User: What surface does this minibinder cover on its target, a DUF4890 domain-containing protein from Bacteroidota?

Target: MRKKILLLTAFSFVFSNMSFAQNFERVVRQQKASINSIYKKKRIAQREYYKLMDEQHVIGNTIKKYKRDGYFSPEEKNKIAAKQRRAADRIRRYQRNRERY

Starting binder: SHRLRRLLRRQLRQFLDQLQQNLVMFTNLSRLILENQKDLIEINEEEKGKDEEEKKKAKEEIKKEIKELKKMLIETIIQIIITIIMIIIINQ

The two are predicted to dock like this:
């Protein structure tokens, strides 16, 4: 029982660290798809579209940089998660503000 | 021990955060798929005005987008299931 619990605990730490990069990359893909959808439906202006997509490119490049180092530190994970949270908030705000140009 | 319990609680919070993120992702992907399916239906219901070749290209592009969204949705579902299993294991 103790040996089994230790193996499962070690596996959960390894799995958690490996899955963060895949999850972050999937969020970038989903947020880009959302931005394209609301732009096609004219819910945001062209200027807002480019600002949102530029933010996604910056986030994507940051993920690639951290992934190249071989794993994500807790600090790096928090930084990416915060950037993606702010991006999600901005997508919602721009739809409410509806930039007219 | 006390240290192991703290580590497991921290790991549990991380998995709960991942679950929440993936549930939001599931909702967003489902909505995007439905919106694209609606767009596809609307193109099929157009009676006139557009070149049939242009309509065919537009439908193909929408179908490709739906396929990519469904792939992401499947990945998200798998991650949710695995994360729930890990939460159950930690709480034993």
């Amino acid at each position: 029982m103790r040996k089994k619990i230790l193996l499962l605990t070690a596996f959960s730490f390894v799995f958690s660290n490996m899955s963060f990069a895949q999850n972050f990359e999937r969020v970038v893909r989903q947020q880009k798809a959302s931005i394209n959808s609301i732009y096609k439906k004219k819910r945001i202006a062209q200027r807002e579209y480019y600002k949102l997509m530029d933010e996604q490119h910056v986030i994507g490049n940051t993920i690639k940089k951290y992934k190249r180092d071989g794993y994500f530190s807790p600090e790096e994970k928090n930084k990416i998660a915060a950037k993606q949270r702010r991006a999600a908030d901005r997508i919602r705000r721009y739809q409410r503000n509806r930039e007219r140009y | 021990s006390h240290r192991l319990r703290r580590l497991l609680r921290r790991q549990l919070r991380q998995f709960l955060d991942q679950l929440q993120q993936n549930l939001v992702m599931f909702t967003n992907l489902s909505r995007l798929i439905l919106e694209n399916q609606k767009d596809l239906i609307e193109i099929n219901e157009e009676e006139k005005g557009k070149d049939e070749e242009e309509k065919k290209k537009a439908k193909e592009e929408i179908k490709k987008e739906i396929k990519e969204l469904k792939k992401m949705l499947i990945e998200t579902i798998i991650q949710i299931i695995i994360t729930i299993i890990m939460i159950i294991i930690i709480n034993q």

Model: Its two helices cover a helical stretch running from the target's hydrophobic L8, F11, F15 and F20, interspersed with serines, to its more polar R26, R29, Q30 and S37. Every structure and binding effect described here is computed rather than measured.

User: N22D+Q79E in the binder would impair recognition of the target. True?

Model: True, by prediction, so the starting design remains the current lead. On helix 2, E79 gains a salt bridge to target R26, but that arginine loses its hydrogen bonds with binder positions 22 and 76. The new charge pair may not repay those losses.

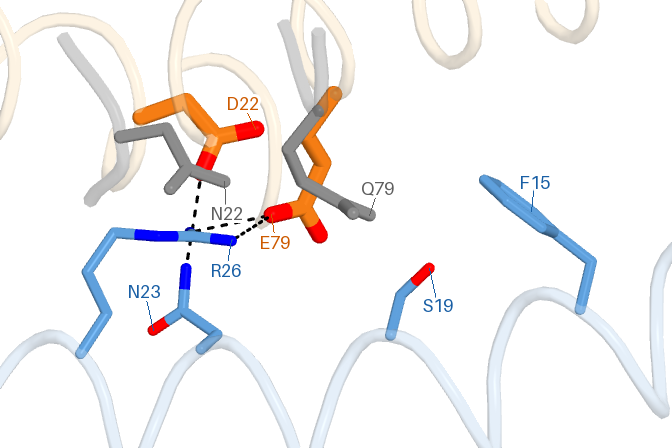
N22D+Q79E beside target S19, N23 and R26, with old side chains gray, new ones orange and target residues blue. Throughout, dashed lines are the polar contacts of just the one model drawn; the description keeps to bonds found in a majority of the models.

User: With Q14E+F15Y, does the binder become less sticky?

Model: No, it is predicted to be stickier and becomes the current lead. On helix 1, Q14 only grazes target S16, whereas E14 hydrogen-bonds to it, meets target F20 and forms a salt bridge with target K77. Binder Y15 keeps the old ring's contact with target F15 and S16 and adds hydrogen bonding to S12. Either replacement could contribute.

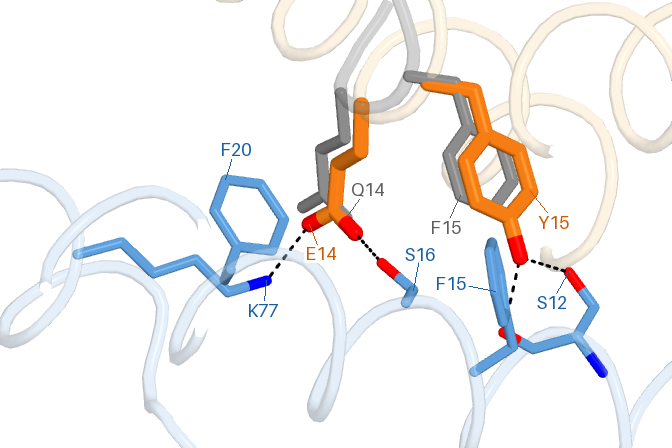
Q14E+F15Y with target S12, F15, S16, F20 and K77.

User: Good or bad for binding: R5S+M72Y?

Model: Very bad, in the prediction. Binder position 5 has no stable contact either way. M72 rests against target R26 and R29, while Y72 meets Q30 and A33 instead. The binder shifts, perhaps to accommodate the ring, and its E14 loses the hydrogen bond to target S16.

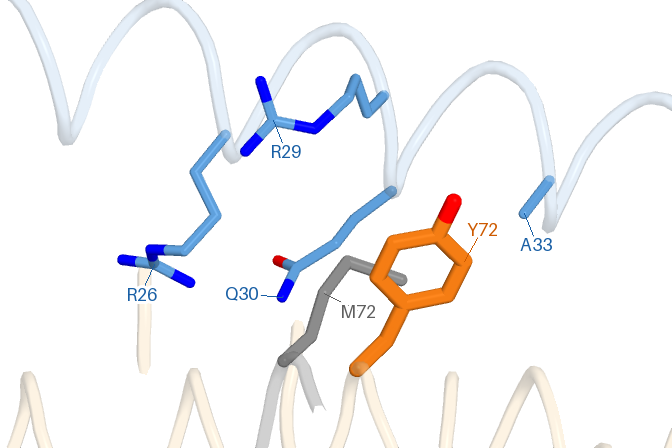
M72Y with target R26, R29, Q30 and A33.

User: Is the E35F+E61D mutant a weaker or stronger partner?

Model: Much weaker, as modelled. Binder E35 and E61 only brush target K41 and K40, respectively; F35 remains marginal and D61 has no stable contact. Reduced attraction to the lysines is possible, but these contacts hardly explain so large a drop.

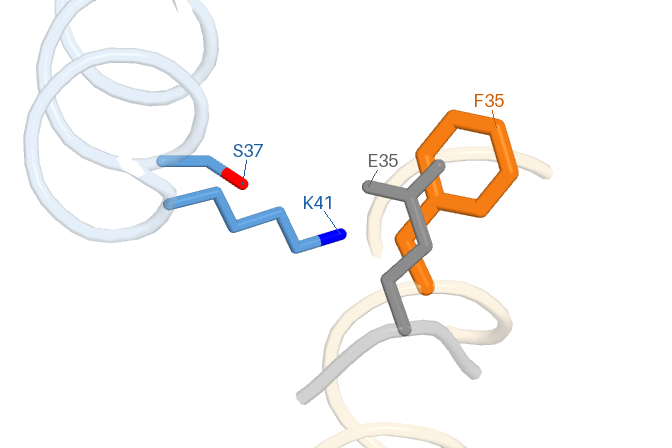
E35F with target S37 and K41.

User: L4F+Q11R would impair recognition. True?

Model: True, predicted recognition suffers. Early in helix 1, F4 keeps leucine's contacts with target I5 and T9 but loses L6. Binder R11 still lies against target S12 and F13, but the S12 side chain loses its hydrogen bonds to binder positions 11 and 15.

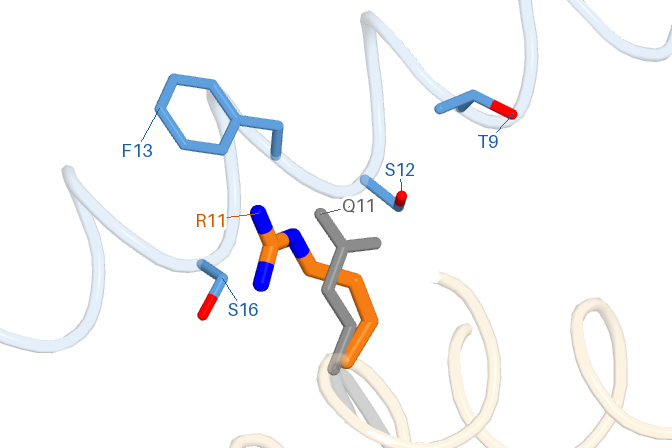
Q11R with target T9, S12, F13 and S16.

User: Does E14D+M25F make the binder less sticky?

Model: Yes, far less, by prediction. Binder F25 covers target R26, V27 and Q30 as methionine does. Binder D14 still touches target F20 but loses the links to S16 and K77, probably because aspartate is a carbon shorter.

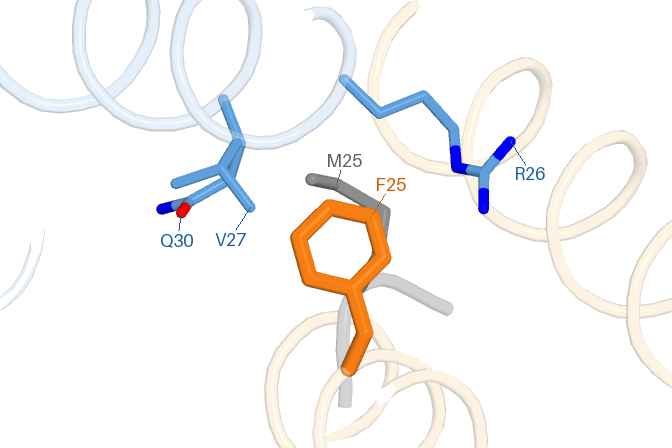
M25F with target R26, V27 and Q30.

User: Good or bad for binding: E35D+E65K?

Model: The prediction is very bad. Binder E35 and E65 sit loosely by target K41 and A33, but the mutant docks differently, with D35 pairing with target R92 and K65 against target Q30. Reversing a charge near this basic surface may disfavor the original placement.

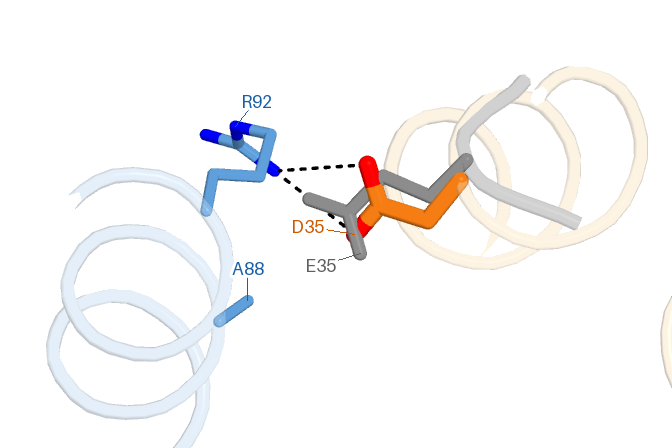
E35D with target A88 and R92, the old binder laid onto the new pose.

User: Is the L32Y+T76V mutant weaker or stronger?

Model: Much weaker, as computed. Binder position 32 trades contact with target S34 for a hydrogen bond to Q30, and V76 presses on target R26, which threonine only grazes. Binder N22 loses its bond to R26, and binder N28 and L29 leave Q30, suggesting that the new contacts displace useful ones.

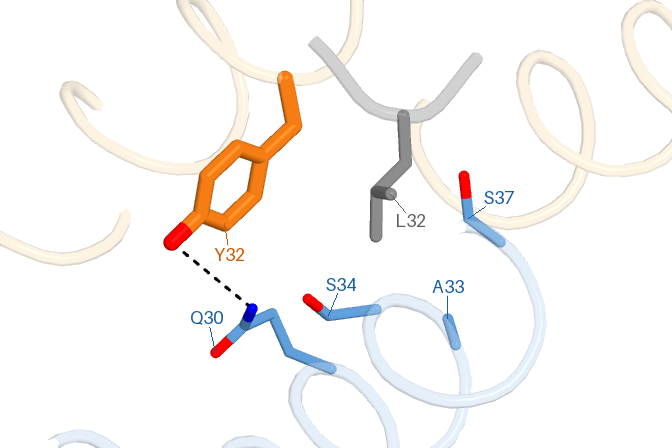
L32Y with target Q30, A33, S34 and S37.

User: E75D+Q79P would impair recognition. True?

Model: True, in the prediction. The shorter D75 loses the salt bridges to target R26 and R29. P79 touches R26 but gives up glutamine's hydrogen bond to target S19, and proline may also strain helix 2.

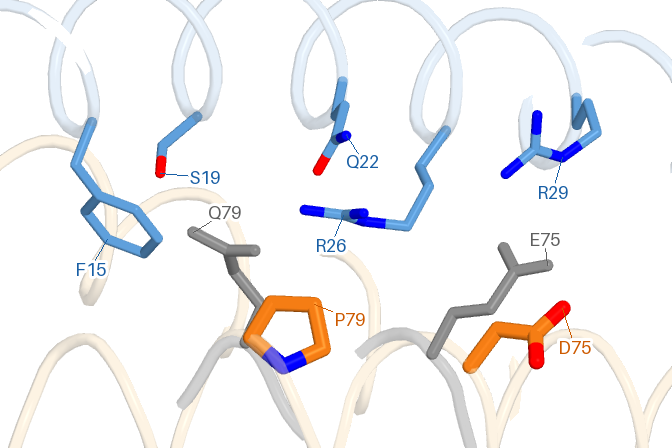
E75D+Q79P with target S19, R26 and R29.

User: With M72L+I82M, is the binder less sticky?

Model: No, it is predicted to be about equally sticky, and the current lead stays. Binder L72 still meets target R26 and R29, and M82 still meets target F15. These similarly sized hydrophobic side chains seem to do the same job.

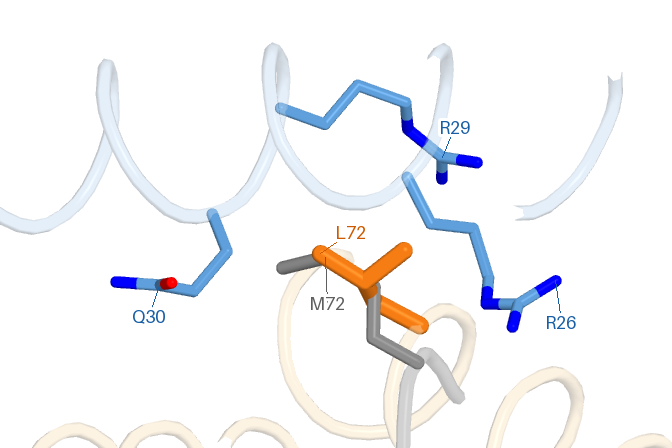
M72L with target R26, R29 and Q30.

User: Good or bad for binding: L7R+E14R?

Model: Very bad, as modelled. Neither arginine finds a stable partner: binder position 7 loses target T9, and position 14 loses target S16, F20 and K77. That lysine plausibly repels the incoming positive charge.

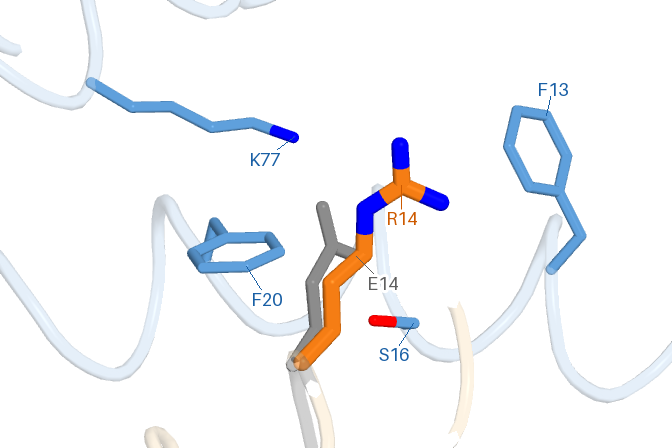
E14R with target F13, S16, F20 and K77.

User: Is the L7M+Y15F mutant a weaker or stronger partner?

Model: Apparently neither, by prediction, so it is not kept. Binder M7 preserves the contact with target T9. The ring at binder position 15 still lies against target S12, F15 and S16 without its hydrogen bonds. The hydroxyl thus seems dispensable, hinting that Q14E matters more in the earlier gain.

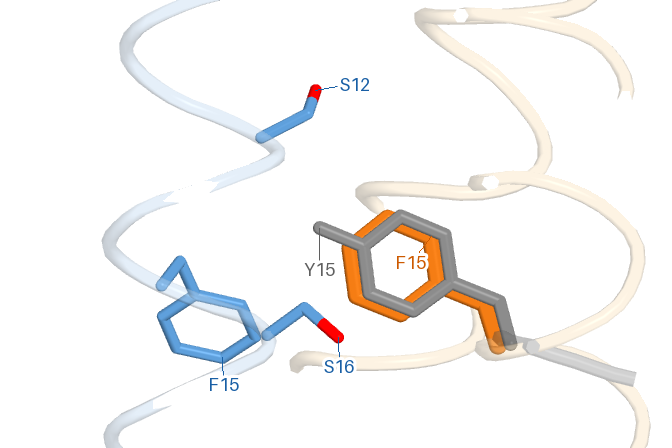
Y15F with target S12, F15 and S16.

User: E14F+L32I would impair recognition. True?

Model: True, and the predicted loss is large. Binder F14 touches target F20 and K77 but cannot supply glutamate's hydrogen bond or salt bridge. Binder I32 keeps target S34 and adds S37, yet the pose shifts. Nonpolar contact seems a poor substitute for those polar links.

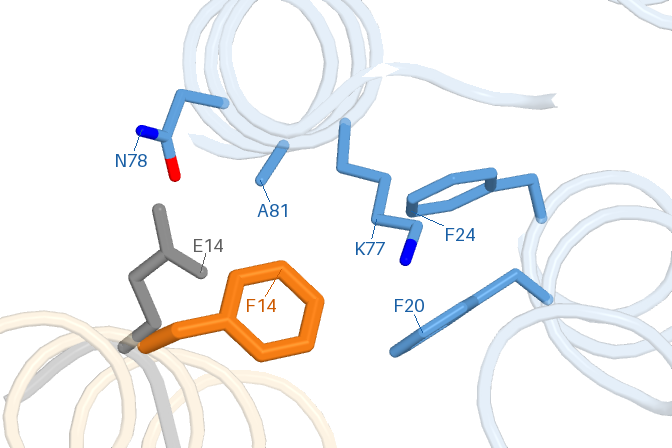
E14F with target F20, F24 and K77, the old binder laid onto the new pose.

User: Does Q18I+D39Y make the binder less sticky?

Model: No, it is predicted to be stickier, and this mutant becomes the current lead. On helix 1, I18 gives up glutamine's hydrogen bond to target S16, keeps F20 and adds S19. Where D39 only skims target K41, Y39 rests against it and hydrogen-bonds to the K40 backbone, possibly extending the grip.

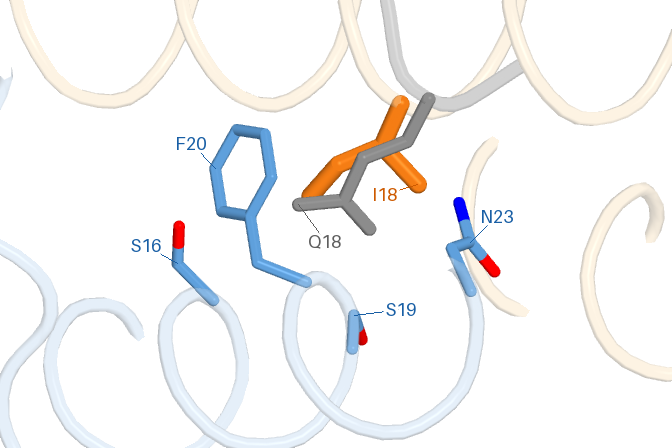
Q18I with target S16, S19, F20 and N23.

User: Good or bad for binding: Q21M+N28E?

Model: Neither, as computed, so the current lead stays. Binder M21 exchanges a hydrogen bond to target N23 for packing against F20, N23 and F24, seemingly an even trade. Binder position 28 hardly reaches target Q30 either way.

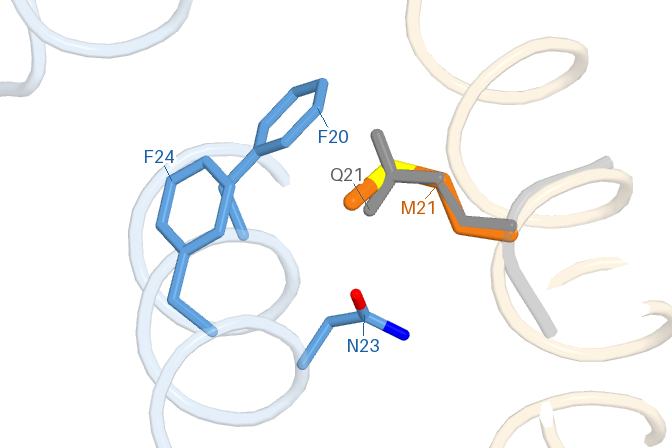
Q21M with target F20, N23 and F24.

User: Is the I18Q+I62T mutant weaker or stronger?

Model: Neither, by prediction, and it is not carried forward. Binder Q18 regains its hydrogen bond to target S16 but loses S19, while T62 hydrogen-bonds to target K40, which isoleucine only brushes. Binder I18 may therefore be unnecessary, although T62 could be compensating.

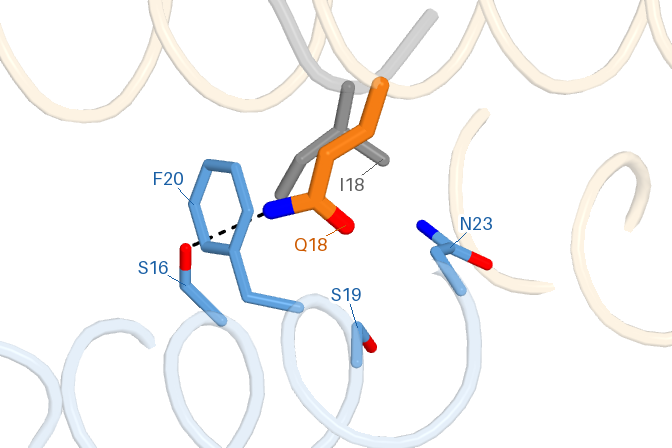
I18Q with target S16, S19, F20 and N23.

User: Q11L+K71Y would impair recognition. True?

Model: Not true; predicted recognition stays steady, and the current lead stands. Binder L11 lies against target S12 and F13 without glutamine's hydrogen bonds, and position 71 loses only a faint contact with target R29. Lost bonds to S12 alone thus seem unlikely to explain the L4F+Q11R result.

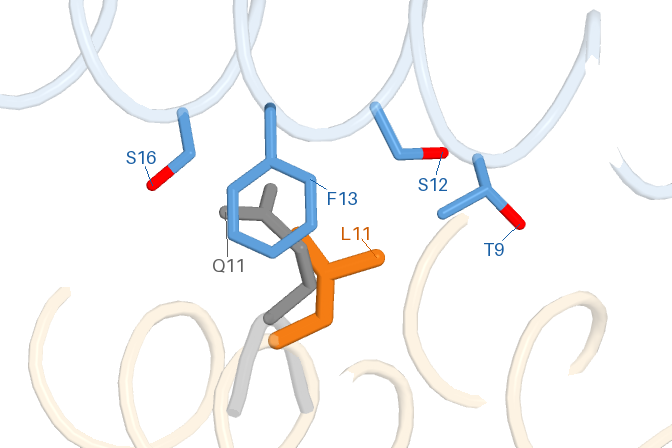
Q11L with target T9, S12, F13 and S16.

User: Which design is best overall?

Model: The one carrying Q14E+F15Y+Q18I+D39Y, which is predicted to bind far better than the start, with a confidently modelled interface.

Final binder: SHRLRRLLRRQLREYLDILQQNLVMFTNLSRLILENQKYLIEINEEEKGKDEEEKKKAKEEIKKEIKELKKMLIETIIQIIITIIMIIIINQ

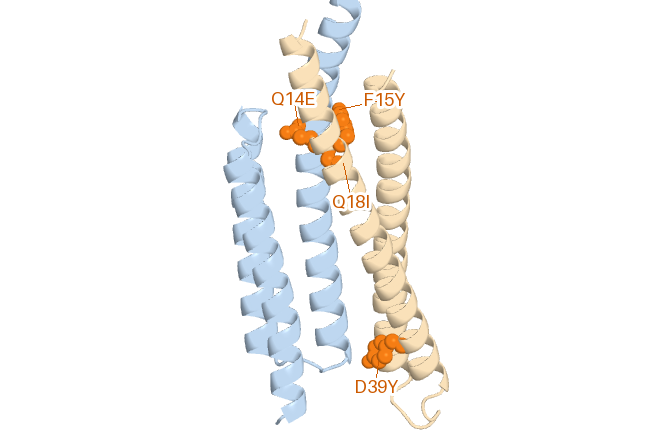
The final complex, with the target pale blue, the binder pale orange and side chains that differ from the start as orange spheres.

User: What does this target want from a binder?

Model: The replacements come in pairs, so individual roles are inferred. The predictions most consistently favor glutamate at binder position 14, with the reach and charge for target S16 and K77. Mutants carrying aspartate, arginine or phenylalanine there all fare far worse.

Along helix 1, they favor an aromatic ring at 15 against target F15 and S16, with M25, L29 and L32 around target Q30. I18 and Y39 are favored together. On helix 2, they favor methionine or leucine at 72 and glutamate at 75 against target R26 and R29, while hydrophobic side chains at 82, 86 and 89 cover target F15, F11 and L8. Binder positions 11 and 21 appear to accept either glutamine or a nonpolar side chain that keeps contact.

The predictions argue against mutants that add positive charge at binder positions 7, 11, 14 or 65, put aromatic rings at 4, 25, 32, 35 or 72, shorten the salt-bridging glutamates, or place proline in helix 2.